# Side-chain replacements in a nanobody designed against a DUF2623 protein

The target was a DUF2623 domain-containing protein from Enterobacterales.

Target sequence: MKNHFGDGILAGLQASTPQSMSDIRHYCDDYRRGYVCGYAHQRASLRGRQQAAFEAGQLCRRYGLMRDIVAEFFTDVSNPSLVAWFYAGYNQSP

Starting nanobody, numbered sequentially along the chain: QVQLVETGGGLVQPGGSLRLSCAASGFTFSSYAMGWARQVPGKGLEWVSYILQGGTTYYQDSVKGRFTISRDNAKSTVYLQMNSLKPEDTAVYYCATLIFDTDTGESYYSWGQGTQVTVSS

Backbone model:
Amino acid sequence: MKNHFGDGILAGLQASTPQSMSDIRHYCDDYRRGYVCGYAHQRASLRGRQQAAFEAGQLCRRYGLMRDIVAEFFTDVSNPSLVAWFYAGYNQSP
Amino acid sequence: QVQLVETGGGLVQPGGSLRLSCAASGFTFSSYAMGWARQVPGKGLEWVSYILQGGTTYYQDSVKGRFTISRDNAKSTVYLQMNSLKPEDTAVYYCATLIFDTDTGESYYSWGQGTQVTVSS
């Protein structure tokens, strides 16, 4: 079983809905980080970048990931509000 | 126009070293995670390494400790230093990034033409 960041990205790029907690718990944190990033990337075409980043924040919290490591993926000098949407999604989840 | 151009491949003996470079243009380089993937003969495409905007790095297990990814934002260039090369590292190596096109609203995975690395006696 491959549990790495790049495998996570590829899986997230292909996902129509997020993997359940019962599935994702079998994967390492690096896979989960990649998954959140890949999922958000493909969702941006459908929901726009801000909504996709917000959803990424929610997933990051749900998957038990430290927010600052994943937030780096949403750092964009030409769109500085993007990472703020990520943090808003993370902070909204209990 | 997004362009990624890989250089630095070649023929090397087992245990040798190579340094790959990827010159990027057509986007704000510092805003994107950059990566390397490889096409191994007779196998599918596999990821090798990623480096995020702030310098956080990720490596496939088979290359950890041997390969080092780095980036130079001022030169819009990402590098892959490959040490202790093995025959199983023989592949076409591609530079890659996840692009969001603000004009079309489309997201996609962009890569270059690739550079051949051959590790053989």

All structures and binding effects described here are model predictions, and experiments might show otherwise.

## Step 1: L52I

The binder's L52, in CDR2, lay against target residues F5 and E72. Its replacement with isoleucine made the modelled interface deteriorate sharply from that of the starting design, which remained the reference. No reliable pose emerged. The two side chains are isomers, so branching next to the backbone was a likelier problem than size.

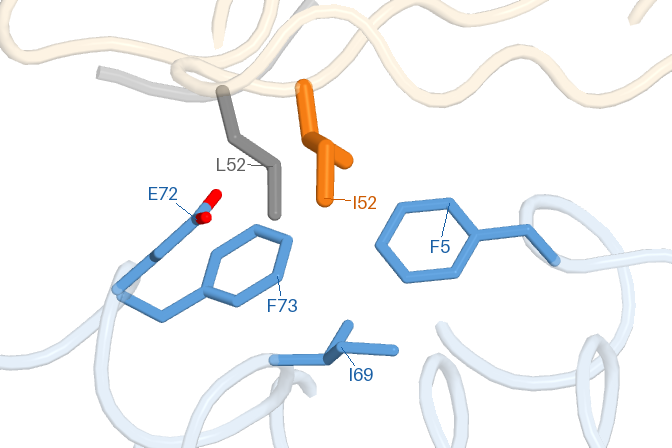
L52I beside target F5, I69, E72 and F73, with the old side chain gray, the new one orange and target residues blue. Each close-up shows one of several predicted models, with close polar atoms joined by dashes; the text goes by what most predictions agree on, which may be fewer bonds.

## Step 2: G54P and I99V

Both binder residues formed backbone hydrogen bonds, G54 in CDR2 to target E72 and I99 in CDR3 to target H41. The double replacement was far inferior by the score and could not be placed with confidence. Proline lacks an amide hydrogen and restricts the backbone, which may have disrupted the bond to E72, although valine's share was not separable.

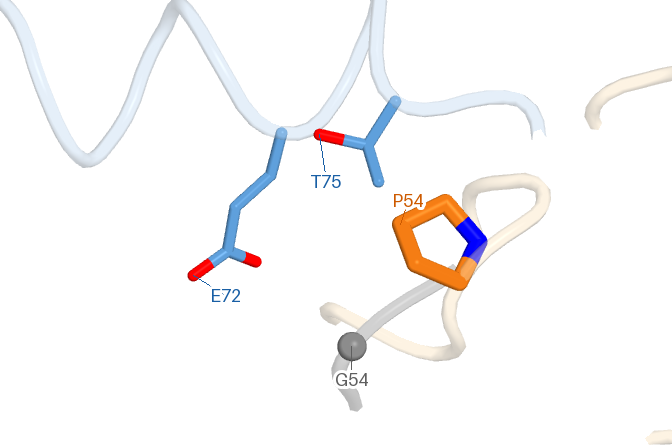
G54P with target E72 and T75.

## Step 3: A33V

Valine replaced A33, a CDR1 residue resting on target F73. The modelled interface deteriorated greatly, and the binder's position became uncertain. Valine's two methyl groups sit close to the backbone and may have fitted poorly against the aromatic ring.

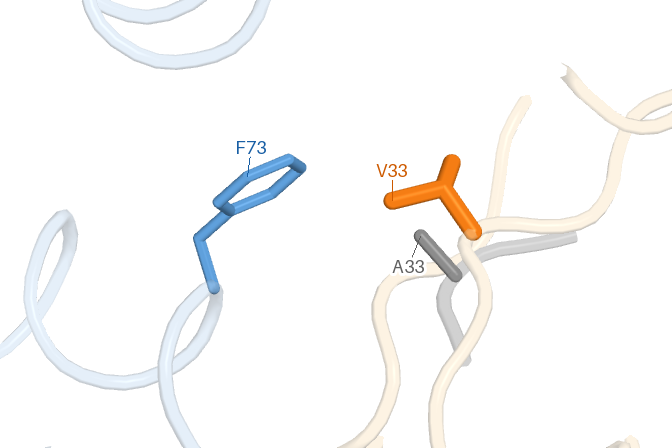
A33V next to target F73.

## Step 4: L98W

In CDR3, L98 nestled among target L13, H41 and F73. With tryptophan there, the design scored far below the reference. No dependable arrangement was found, plausibly because the broad, rigid indole could not fit a space suited to leucine.

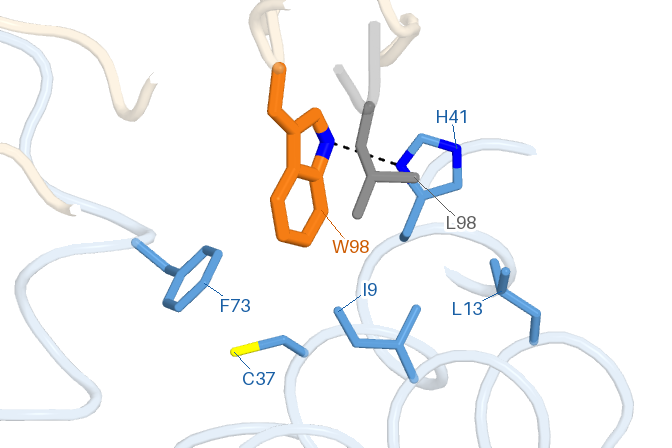
L98W among target I9, L13, C37, H41 and F73.

## Step 5: I99V and F100R

This step altered two CDR3 neighbours: I99, whose backbone bonded to target H41, and F100, which lay against target A44 and R49. A large deterioration followed, leaving no trustworthy model of the complex. The new arginine may have been repelled by R49, but the valine, also present in step 2, could have contributed.

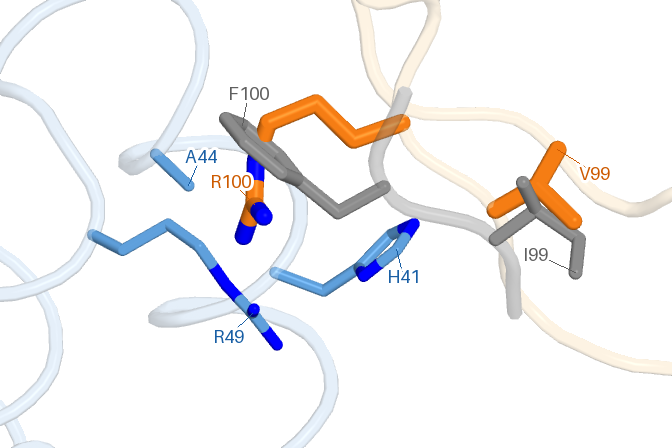
F100R and I99V overlaid on the earlier design's pose, with target H41, A44 and R49.

## Step 6: F100M

Here the binder's F100 alone was replaced, exchanging the ring that met target A44 and R49 for methionine. By the score, the variant was much inferior. Its pose was unresolved, suggesting that a flexible hydrophobic chain could not substitute for a flat ring beside the arginine.

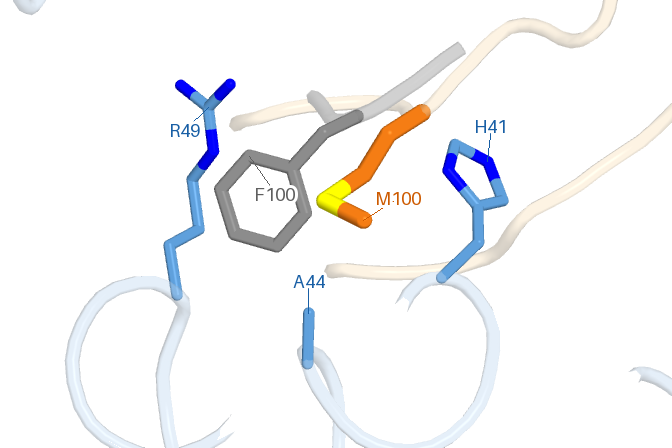
F100M near target H41, A44 and R49.

## Step 7: Y58N

Y58 of the binder's CDR2 covered target F5 and D30. When it became asparagine, the modelled interface deteriorated severely and no convincing pose remained. The short, polar amide probably could not supply the surface that tyrosine had presented to F5.

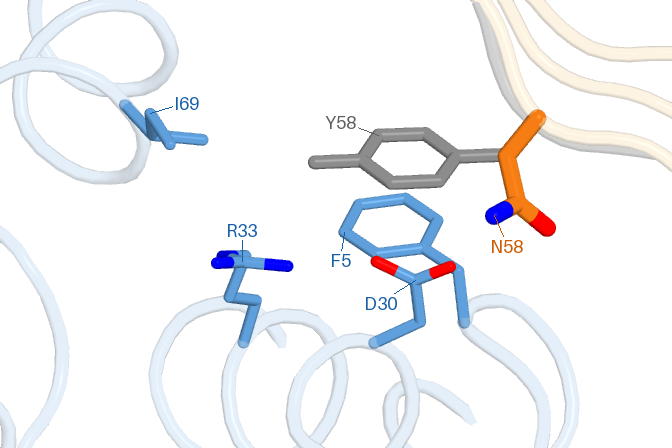
Y58N overlaid on the earlier design's pose, with target F5, D30, R33 and I69.

## Step 8: Y108W

Tryptophan replaced Y108 in CDR3, whose backbone formed a hydrogen bond to target H41. The result was far inferior by the score, with an uncertain binding geometry. The contacts did not explain this, since tryptophan offers the same backbone groups.

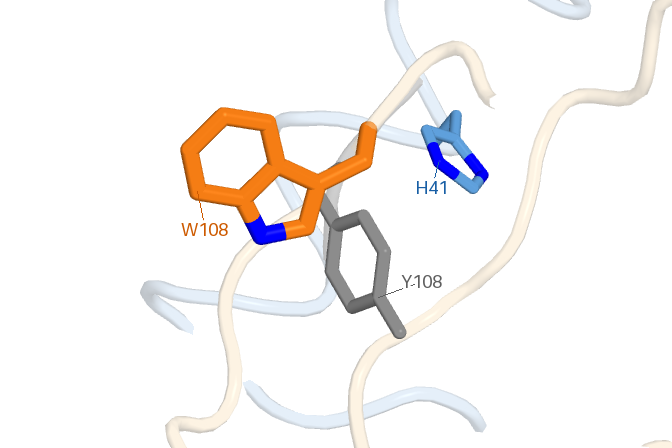
Y108W beside target H41.

## Step 9: G55Y and F100D

The binder's G55 bonded through its backbone to target E72, while its F100 contacted target A44 and R49. Replacing both caused a steep deterioration, and the model settled on no clear pose. Aspartate might have paired with R49, but it removed the aromatic surface, and tyrosine may have strained a turn suited to glycine. Either could have been responsible.

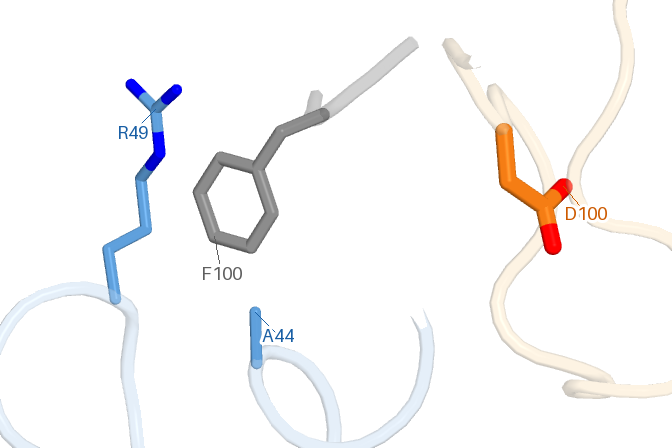
F100D overlaid on the earlier design's pose, with target A44 and R49.

## Step 10: T56N

T56 in CDR2 held target E72 through both backbone and side-chain hydrogen bonds. The asparagine variant proved greatly inferior by the score and lacked a reliable placement. Although asparagine can donate hydrogen bonds, its amide probably could not reproduce the position of the threonine hydroxyl.

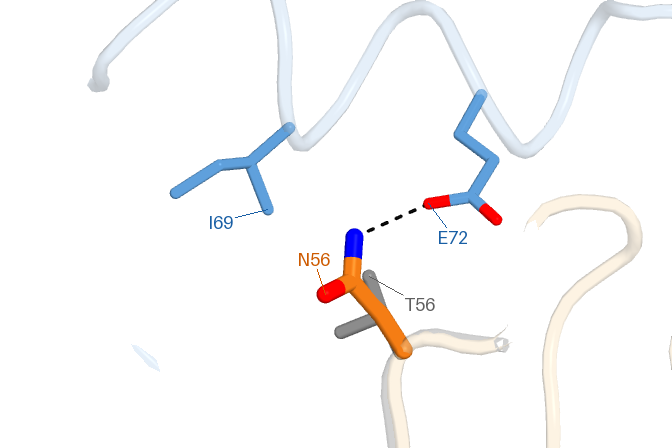
T56N with target I69 and E72.

## Step 11: A33L and T102Y

The binder's A33 rested on target F73, whereas T102 in CDR3 had no consistent contact with the target. With leucine and tyrosine in these places, the modelled interface improved, and this design became the reference.

L33 kept the contact with F73. Y102 formed hydrogen bonds to target R49, D76 and N79 and lay against R49 and N79, while the binder's framework residue D61 gained a contact with target K2. Tyrosine's reach and hydroxyl group plausibly recruited this polar patch, but neither replacement was tested alone. The acceptance of leucine suggested that valine's difficulty in step 3 had been shape rather than volume.

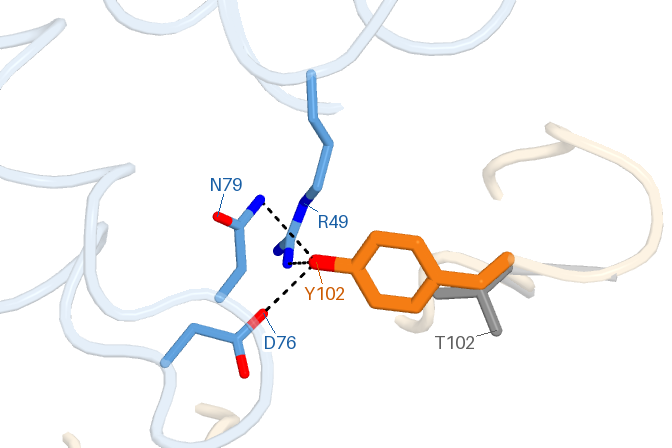
T102Y with target R49, D76 and N79.

## Step 12: T56R

In the new reference, the binder's T56 still bonded twice to target E72. Arginine at this position made the modelled interface much worse, and no credible pose was obtained. A salt bridge was conceivable, but, as with asparagine, losing a short and well-placed hydroxyl apparently mattered more.

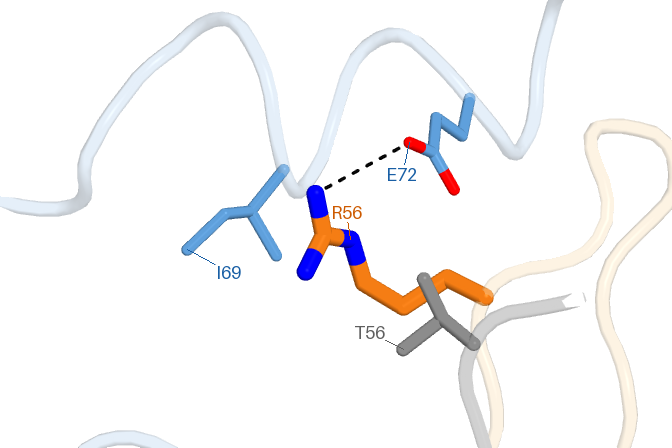
T56R near target I69 and E72.

## Step 13: L33S and L98N

Two binder leucines were replaced together: L33, on target F73, and L98, among target L13, H41 and F73. The pair scored far below the reference and left the complex poorly defined. Both new residues were polar and probably deprived F73 of hydrophobic cover, though their separate effects were unknown.

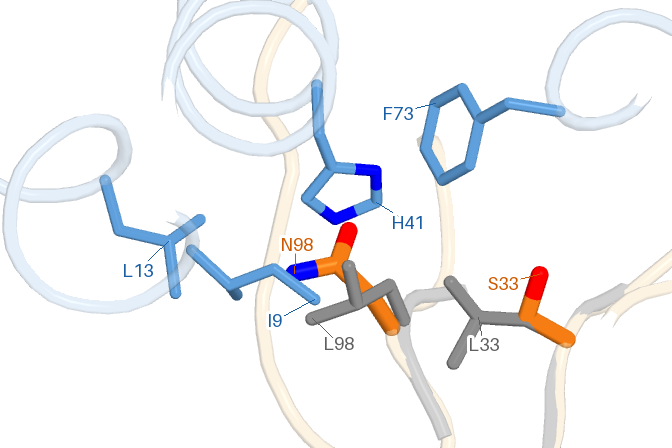
L98N and L33S overlaid on the earlier design's pose, with target I9, L13, H41 and F73.

## Step 14: Y32P and L98V

Y32 in CDR1 only grazed target R49, while the binder's L98 was set against target L13, H41 and F73. After both were replaced, the modelled interface deteriorated markedly, with no secure pose. Proline may have distorted CDR1, valine may have been too short to fill the leucine's site, or both.

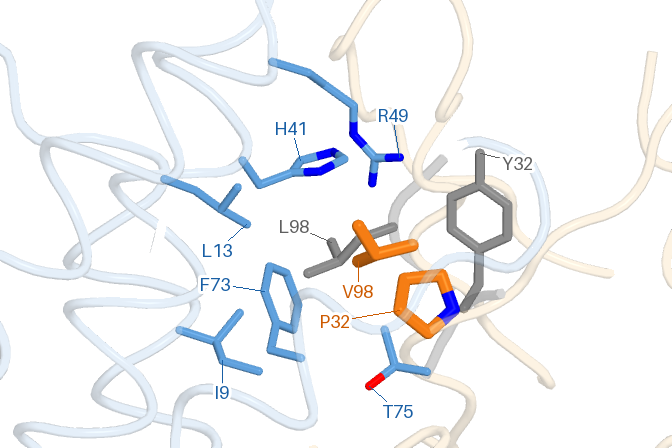
L98V and Y32P overlaid on the earlier design's pose, with target I9, L13, H41, R49, F73 and T75.

## Step 15: L98F

Phenylalanine alone replaced the binder's L98, the partner of target L13, H41 and F73. This variant was far inferior by the score, although it did retain a pose. F98 touched target I9, L13 and H41 but no longer F73. The ring apparently sat differently from leucine, and the lost contact may have accounted for part of the cost.

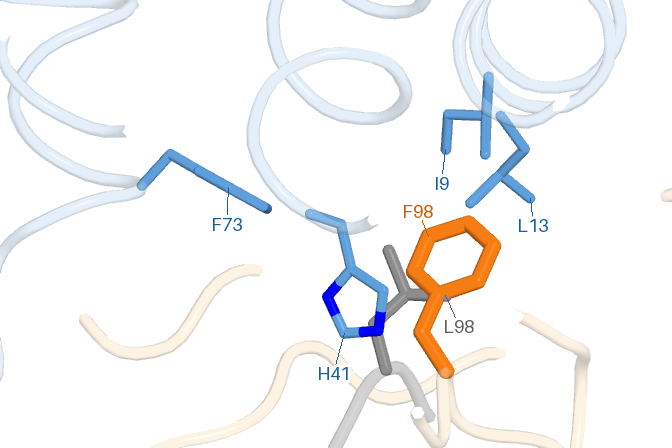
L98F among target I9, L13, H41 and F73.

## Step 16: L98G and F100L

These replacements changed two CDR3 side chains, L98 against target L13, H41 and F73, and F100 against target A44 and R49. The modelled interface deteriorated heavily, and the binder could not be positioned reliably. Glycine presumably left a cavity and leucine lacked the flat ring, but the loss could not be apportioned between them.

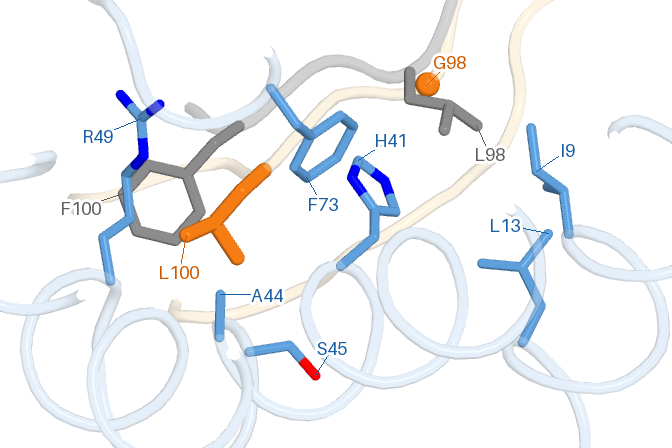
F100L and L98G with target I9, L13, H41, A44, S45, R49 and F73.

## Step 17: E106K

E106 in CDR3 made only a glancing contact with target S45. Reversing its charge with lysine gave a design superior by the score, which was carried forward as the reference.

K106 likewise hardly touched S45. Elsewhere, the binder's L33 gained contact with target F5, and its Y109 with target L13. The lysine's own contacts did not explain the improvement, which may have come indirectly from a small adjustment of the loop.

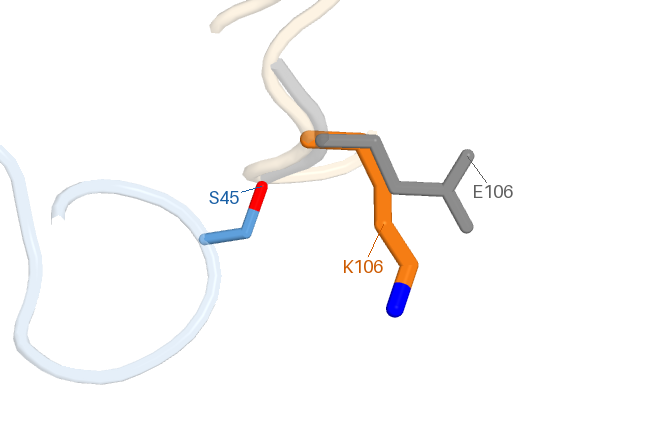
E106K beside target S45.

## Step 18: L98F

The phenylalanine replacement was repeated in the reference carrying K106, where the binder's L98 touched target I9 as well as L13, H41 and F73. The outcome was a large deterioration, this time without a dependable pose. Together with the earlier variants, it suggested that the site suited leucine's shape, and that hydrophobicity alone was insufficient.

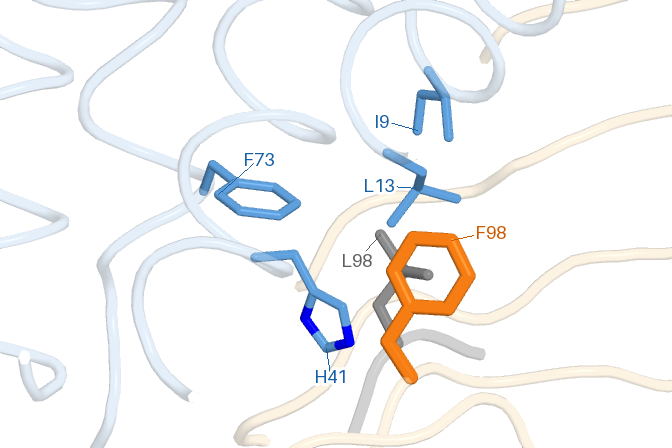
L98F with target I9, L13, H41 and F73.

## Step 19: Q53Y and T56K

In CDR2, Q53 formed hydrogen bonds to the backbone of target F73 and T75 and leaned on F73, while T56 bonded to target E72. The double variant was much inferior by the score, so the reference was kept. No well-defined complex emerged. Losing the glutamine amide and the threonine hydroxyl probably dismantled neighbouring hydrogen bonds, although neither effect was isolated here.

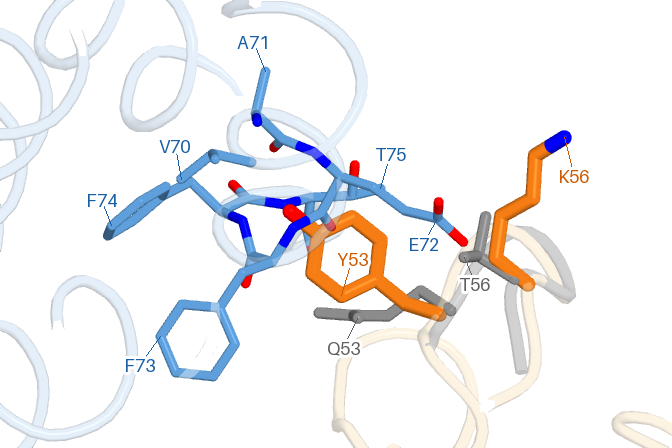
Q53Y and T56K overlaid on the earlier design's pose, with target residues V70 to T75.

## The design carrying A33L, T102Y and E106K

The best design was that of step 17. Its interface was confidently predicted and was far superior by the score to the starting one.

Final sequence: QVQLVETGGGLVQPGGSLRLSCAASGFTFSSYLMGWARQVPGKGLEWVSYILQGGTTYYQDSVKGRFTISRDNAKSTVYLQMNSLKPEDTAVYYCATLIFDYDTGKSYYSWGQGTQVTVSS

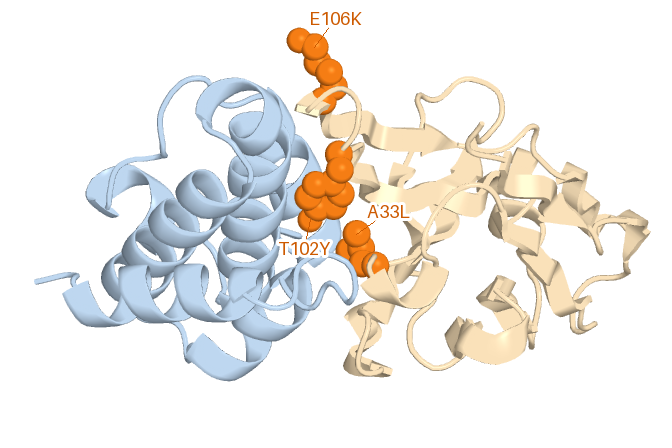
The whole final complex, with the target pale blue, the binder pale orange and side chains differing from the start as orange spheres.

## What the predictions favored against this target

The predictions favored closely fitted hydrophobic side chains on the target's helices. The binder's L98 met target I9, L13, H41 and F73, its L33 bridged F5 and F73, and its L52 and Y58 covered F5. An aromatic ring at binder position 100 suited target A44 and R49. The untested framework residues W47 and D61, together with Y50, held the target's N-terminal region.

Polar contacts appeared to depend on exact geometry. Target E72 was held by the backbone of the binder's G54, G55 and T56 and by the T56 hydroxyl. The binder's Q53 bonded to the target backbone at F73 and T75, its S31 to D76 and V77, and its S107 and Y108 to H41. The gains came with a tyrosine at binder position 102 reaching target R49, D76 and N79, introduced alongside L33, and with a peripheral lysine at 106.

The predictions disfavored branching near the backbone at binder positions 33 and 52, aromatic residues at 98, tryptophan at 108, and loss of the rings at 58 and 100 or the hydroxyl at 56. Variants containing prolines or smaller residues at 98 also fared badly, though always with a second replacement. Adding a charge opposite to that of target E72 or R49 rescued no variant that had given up an established contact.